Mutating a nanobody against a translation elongation factor EFTu-like domain-containing protein

Target sequence: MEEGKLIGKVTHYFGKIGVAVIQLEDTLKVGDTIRIVGGQTDFTQTIESMEIEHKKVQEAKAGESVGVKVIQKVREGYKVYKL

Starting nanobody, numbered sequentially along the chain: QVQLVESGGGLVQAGGSLRLSCAASGSISSFDSMGWYRQAPGKQREVVATSRSGRSPNYADSVKGRFTISRDNDKNTVDLQMNNLKPEDTADYYCRALRTPSEKWFRLYWGQGTQVTVSS

Predicted starting complex, target first:
Amino acid sequence: MEEGKLIGKVTHYFGKIGVAVIQLEDTLKVGDTIRIVGGQTDFTQTIESMEIEHKKVQEAKAGESVGVKVIQKVREGYKVYKL
Amino acid sequence: QVQLVESGGGLVQAGGSLRLSCAASGSISSFDSMGWYRQAPGKQREVVATSRSGRSPNYADSVKGRFTISRDNDKNTVDLQMNNLKPEDTADYYCRALRTPSEKWFRLYWGQGTQVTVSS
């Protein structure tokens, strides 16, 4: 059994490149496993890379917006959890 | 404790079908989501299909039209009907279930997996 905590929400999705913009309320690091849920969508993935303002980062903190490549389509308002 | 037990895996020829089943035990009256994931050797575990309570099922693009997820709330099971199987569907398949006791937290449960091998 694993537990996950809400860490933010999707604020934008670039469908052509499969990138979600996530507004964070808690820390996210490369290697973390996240869950994105909204509508009929509910999936888990590991973060392989993240960007802030087109620059790769290893860590993003509460208050920051981060770009993450996602394995399924997402929409604005979807909740993001970290395991 | 919640336990998830998968069954139905095995060896099948390309073009064939298999039906996977996942039975949940323990005090399980309130799963918000159940689903199936798979992991091929050397790859990350990926979502195959999910069934959120009160929502239409969601599928990975690679399985749409071939796989169907279904739940039986009376039996506390979730099944995956896999039709027109391809060698690239070869993987360990895992049942996943989620409880959401609050908006800020969820609990995640995994089964031990069942192997599906699709021969060409």

All structures here are modeled, and every effect on binding is a prediction rather than a measurement.

The first variant carries S56R and N58E in CDR2, and the predicted effect is negative. In the starting design, S56 grazes target Q40, while N58 lies against it and hydrogen bonds to target Q72. The variant cannot be docked with confidence, so its new contacts are unknown. The starting design remains the baseline.

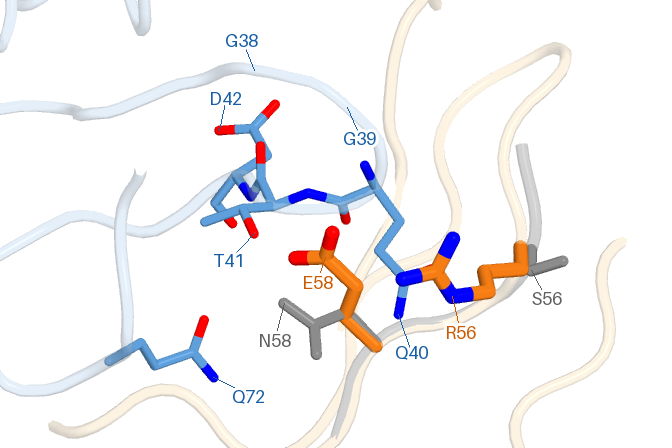
S56R and N58E laid onto the earlier pose near target Q40 and Q72, with old side chains gray, new ones orange and target residues blue. In every panel, a dashed line is a polar contact in that particular model; some don't hold up in repeat predictions, and the text doesn't count them.

With R55Y in CDR2 and L98I in CDR3, computed binding goes up sharply. Y55 covers target G39 and Q40 as arginine did, and I98 takes over the leucine's contact with target R35. A flat ring may suit the exposed backbone of that glycine loop, and isoleucine may fit the arginine's hydrocarbon stem better, but neither mutation can be credited alone. The gain comes even though binder R52 loses contact with target Q40 and D42, and binder R96 now sits near the like-charged R35. This variant becomes the baseline.

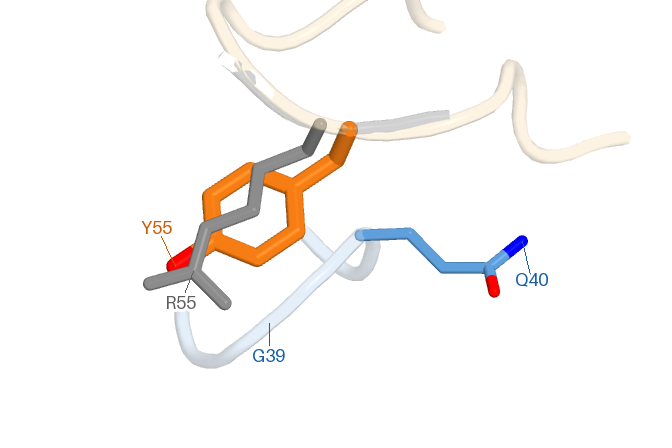
R55Y beside target G39 and Q40.

Combining R52K, K104R and F106V has a strongly negative predicted effect. K52 preserves the contacts with target V37 and G39, and R104 keeps the backbone hydrogen bond to target L6. The visible loss is in CDR3, where F106 spans target G4, R35, Y81 and L83, but the smaller valine reaches only G4 and Y81. Underfilling this patch is the likeliest cause.

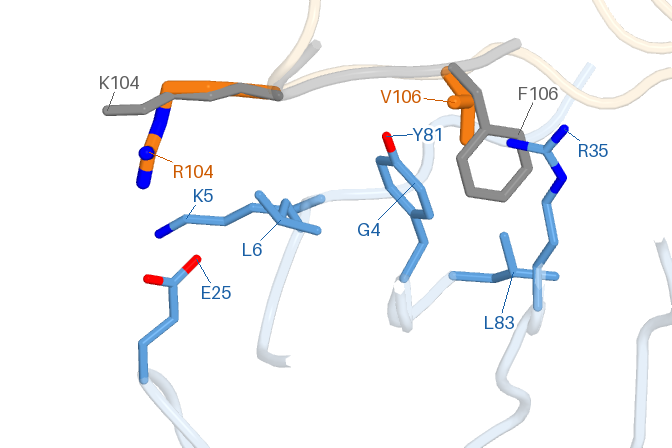
F106V and K104R with target L6, R35, Y81 and L83.

Computed binding goes down steeply with Y55S and K104Y. Serine trades the ring's packing against target G39 for a hydrogen bond to its backbone, and Y104 adds contact with target L6. Meanwhile, binder Y37 loses its packing and R96 its hydrogen bond, both at target T44. New contacts at the mutated positions apparently do not make up for what is lost.

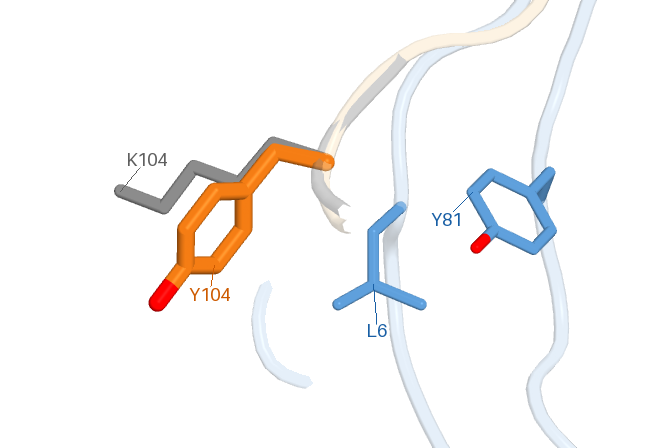
K104Y near target L6 and Y81.

The CDR3 pair F106W and R107L also has a large negative predicted effect. Tryptophan touches the same four target residues as phenylalanine, though its bulk may fit less well. Leucine stays against target M1 and E3 but cannot form the arginine's salt bridge to E3. The hydrogen bond from binder W110 to target E2 goes too, suggesting a looser hold on the target's N-terminus.

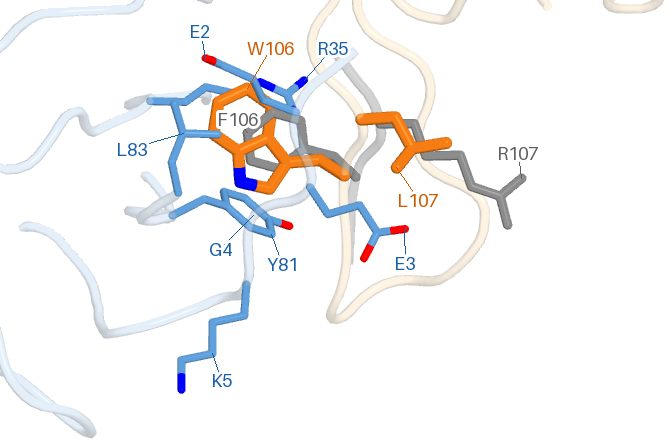
F106W and R107L with target E3, G4, R35, Y81 and L83.

For Y55S, S56A and R107I, computed binding goes down. S55 keeps target Q40 but loses G39, and A56 is as peripheral as the serine it replaces. I107 retains target M1 without the salt bridge to E3. Binder P57 also loses its backbone hydrogen bond to Q40, so the cost may be shared between CDR2 and CDR3.

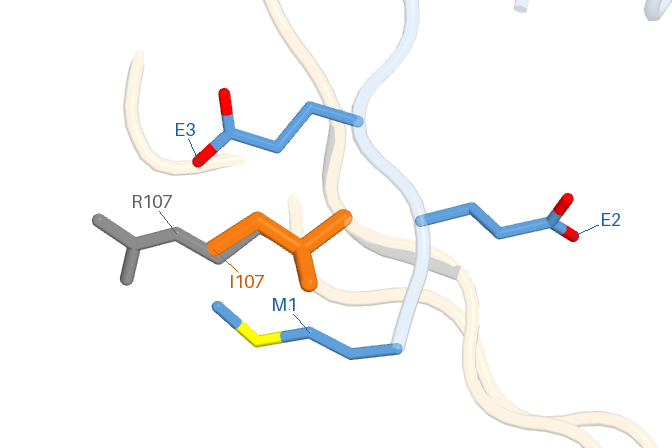
R107I beside target M1, E2 and E3.

The predicted effect of S56F with L108V is negative. Even a large ring at binder position 56 only brushes target Q40. In CDR3, V108 keeps the backbone hydrogen bond to target E2 and rests against that residue, but no longer reaches target L83, and binder W110 loses its bond to E2. New contacts from binder T50 and R52 to target D42 do not appear to compensate.

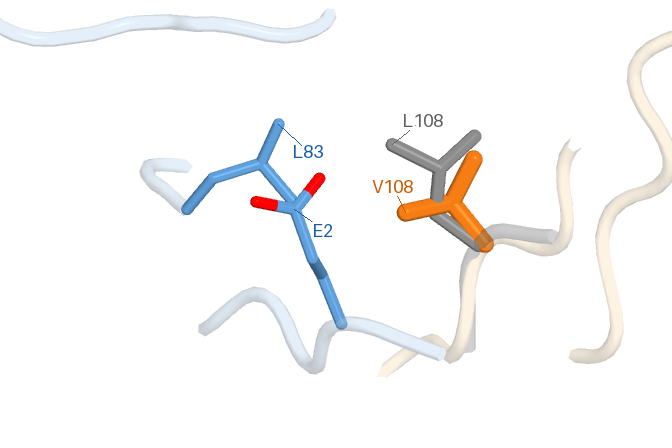
L108V with target E2 and L83.

N58T and R96W together leave computed binding about level. T58 stays against target Q40 but drops the hydrogen bond to Q72. At the base of CDR3, tryptophan gives up the arginine's salt bridge to target D42 and hydrogen bond to T44, and also removes a positive charge beside target R35. Relief of that repulsion may offset the lost bonds. The baseline is unchanged.

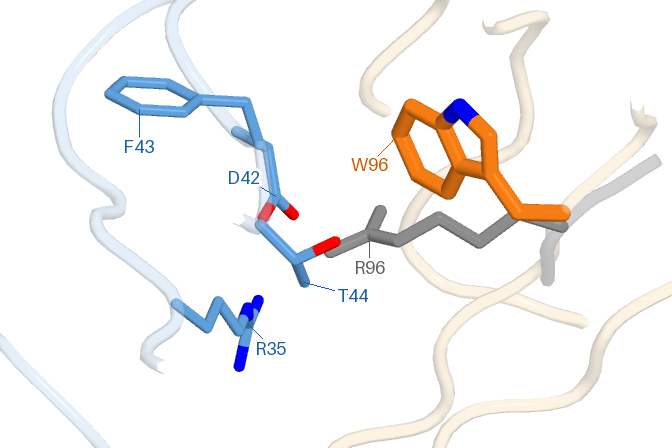
R96W near target R35, D42 and T44.

Next come S33N, S56D and R96S, and the predicted effect is positive. In CDR1, N33 keeps the hydrogen bond to target D42 and adds packing, while D56 remains at the fringe of target Q40. S96 makes no lasting contact with the target, but the repulsion with R35 is gone, and framework Y37 gains a hydrogen bond to target T44. A salt bridge, it seems, can be dispensable when it brings like charges together. All three mutations enter the baseline.

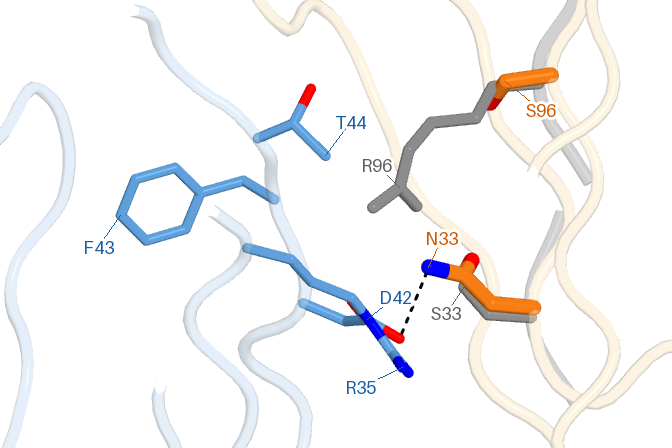
R96S and S33N with target R35, D42 and T44.

Computed binding goes down with L108V and Y109H in CDR3. This time valine keeps both target E2 and L83, and histidine lies against target M1 as tyrosine did. The contacts do not explain the drop, although smaller side chains may bury less surface.

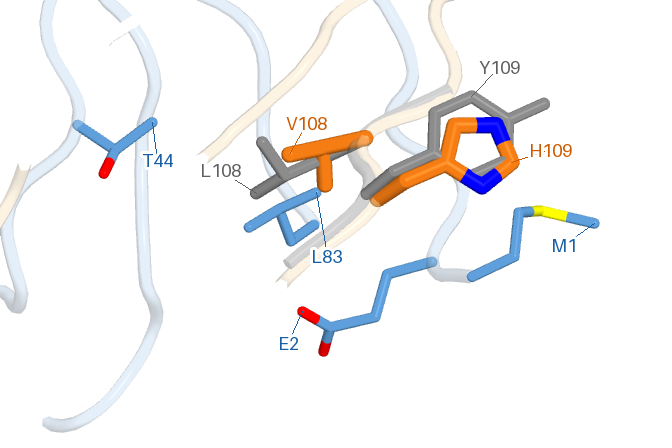
L108V and Y109H with target M1, E2 and L83.

Introducing I98Y and W105E gives a strongly negative predicted effect. Y98 stays against target R35 and adds a hydrogen bond to T44. However, W105 had covered target G4 and K5, whereas glutamate only skims G4 and Y81, and the salt bridge from binder R107 to target E3 breaks. A broad ring probably serves better over this glycine than a flexible, charged side chain.

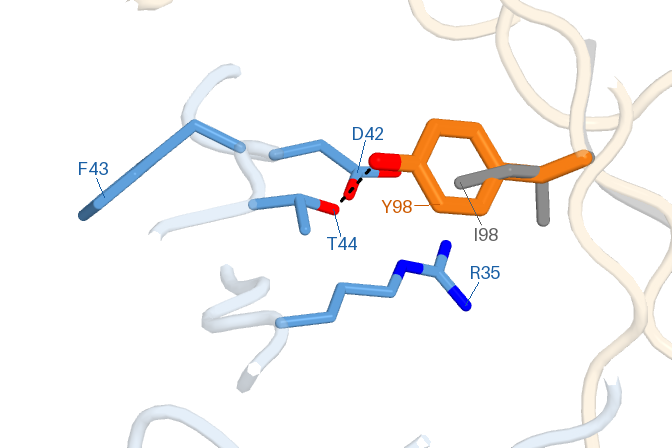
I98Y near target R35, D42 and T44.

With N33A, T50Y and Y55E, computed binding is essentially unchanged. Alanine loses the hydrogen bond to target D42, but Y50 now presses against that residue, and binder R52 forms a salt bridge with it while nearing target R35. Framework V47 loses target I71 and Q72. E55 still covers target G39 and Q40, so that contact does not require a ring. Gains and losses appear to cancel, and the baseline stays.

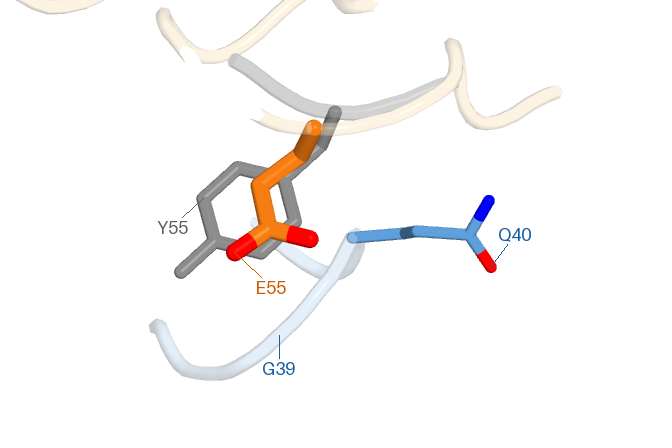
Y55E beside target G39 and Q40.

N33Y, W105Q and F106E send computed binding far down. No reliable pose emerges, so only the old contacts can guide an explanation. The variant crowds a ring into the site that bonded to target D42 and replaces two aromatic CDR3 residues with polar ones. Losing their coverage of target G4, K5, R35, Y81 and L83 is a plausible cause.

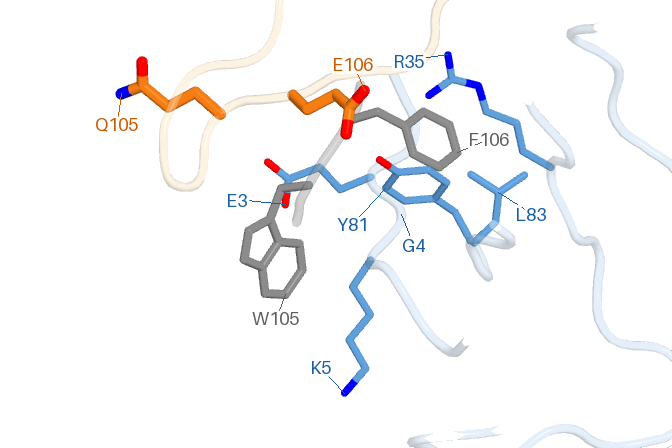
F106E and W105Q laid onto the earlier pose near target G4, K5, R35, Y81 and L83.

For Y55G, F106V and R107P, the predicted effect is again strongly negative, and the pose is uncertain. These mutations remove the side chain over target G39 and Q40, shrink the one reaching target R35 and L83, and delete the charge paired with target E3. Proline may also distort the CDR3 backbone, which hydrogen bonds to the target on either side of it.

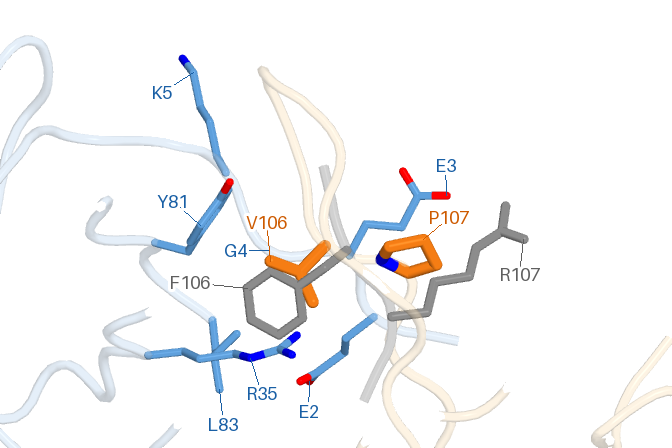
F106V and R107P near target E3, G4, R35, Y81 and L83.

A variant with Y55Q, W105S and L108R shows a large fall in computed binding. Q55 retains target G39 and Q40, but S105 only grazes target G4 and Y81. R108 exchanges the hydrophobic contact with target L83 for a hydrogen bond to T44. As with W105E, binder R107 loses its salt bridge to target E3, which suggests that the tryptophan helps position its neighbors.

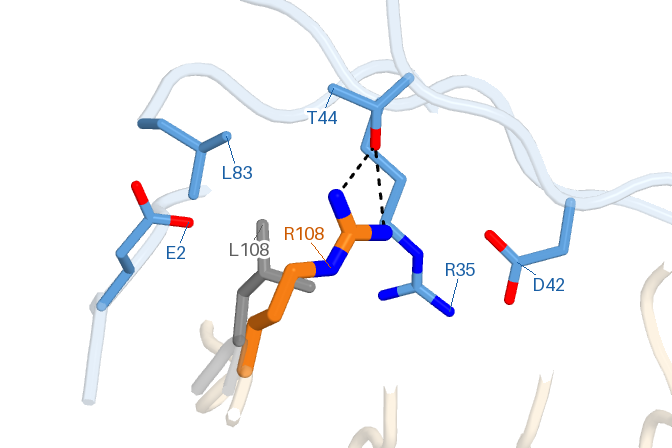
L108R with target E2, T44 and L83.

Computed binding goes up with N33S and P101I. The restored serine both hydrogen bonds to target D42 and lies against it, just as asparagine did. Neither proline nor isoleucine at CDR3 position 101 steadily touches the target, and framework Q44 loses its hydrogen bond to target E48. The contacts therefore leave the gain unexplained, though removing proline might relax the loop. This variant becomes the baseline.

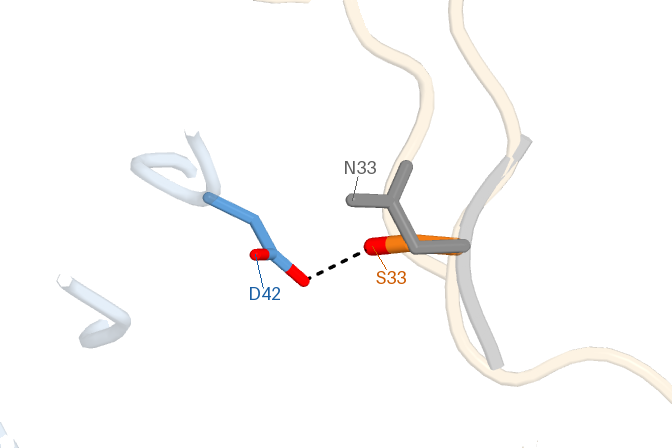
N33S beside target D42.

R52H paired with R107F has a negative predicted effect. H52 keeps the hydrogen bond to the backbone of target G39 but trades contact with V37 for D42. F107 lies against target M1 and E3 without a salt bridge, a loss that may outweigh the added packing. The baseline stands.

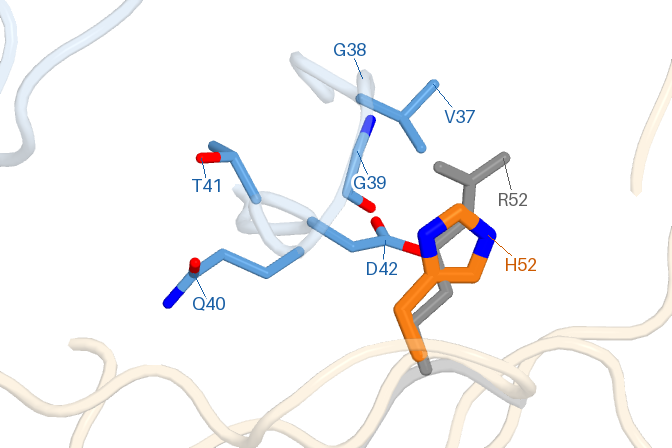
R52H near target V37, G39 and D42.

The best design overall carries R55Y, S56D, R96S, L98I and P101I. Its modeled interface is confident, and its computed binding is far above that of the start.

Final nanobody: QVQLVESGGGLVQAGGSLRLSCAASGSISSFDSMGWYRQAPGKQREVVATSRSGYDPNYADSVKGRFTISRDNDKNTVDLQMNNLKPEDTADYYCSAIRTISEKWFRLYWGQGTQVTVSS

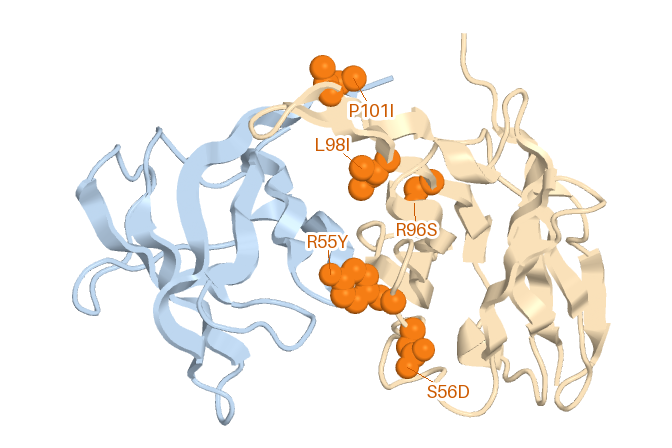
The final complex, with the target pale blue, the binder pale orange and the side chains that differ from the start as orange spheres.

For this target, the predictions favor a CDR3 whose backbone at positions 104, 106 and 108 hydrogen bonds to target L6, G4 and E2. Its preferred side chains are tryptophan at 105 over target G4 and K5, phenylalanine at 106 against R35, Y81 and L83, arginine at 107 for E3, and leucine at 108 for L83. Every variant that changes one of these four is predicted to bind less well, though each also carries other mutations.

Elsewhere, the predictions favor a small hydrogen-bonding residue at binder position 33 for target D42, Y37 for target T44, R52 for target V37 and G39, and isoleucine at 98 against target R35. Position 55 does best with a side chain long enough to cover target G39 and Q40, such as tyrosine, while position 56 makes little contact with any residue modeled there. The changes to avoid are shrinking the CDR3 aromatics or making them polar, removing the charge that pairs with target E3, and cutting position 55 down to serine or glycine. A positive charge at binder position 96, beside target R35, appears unnecessary and may be better left out.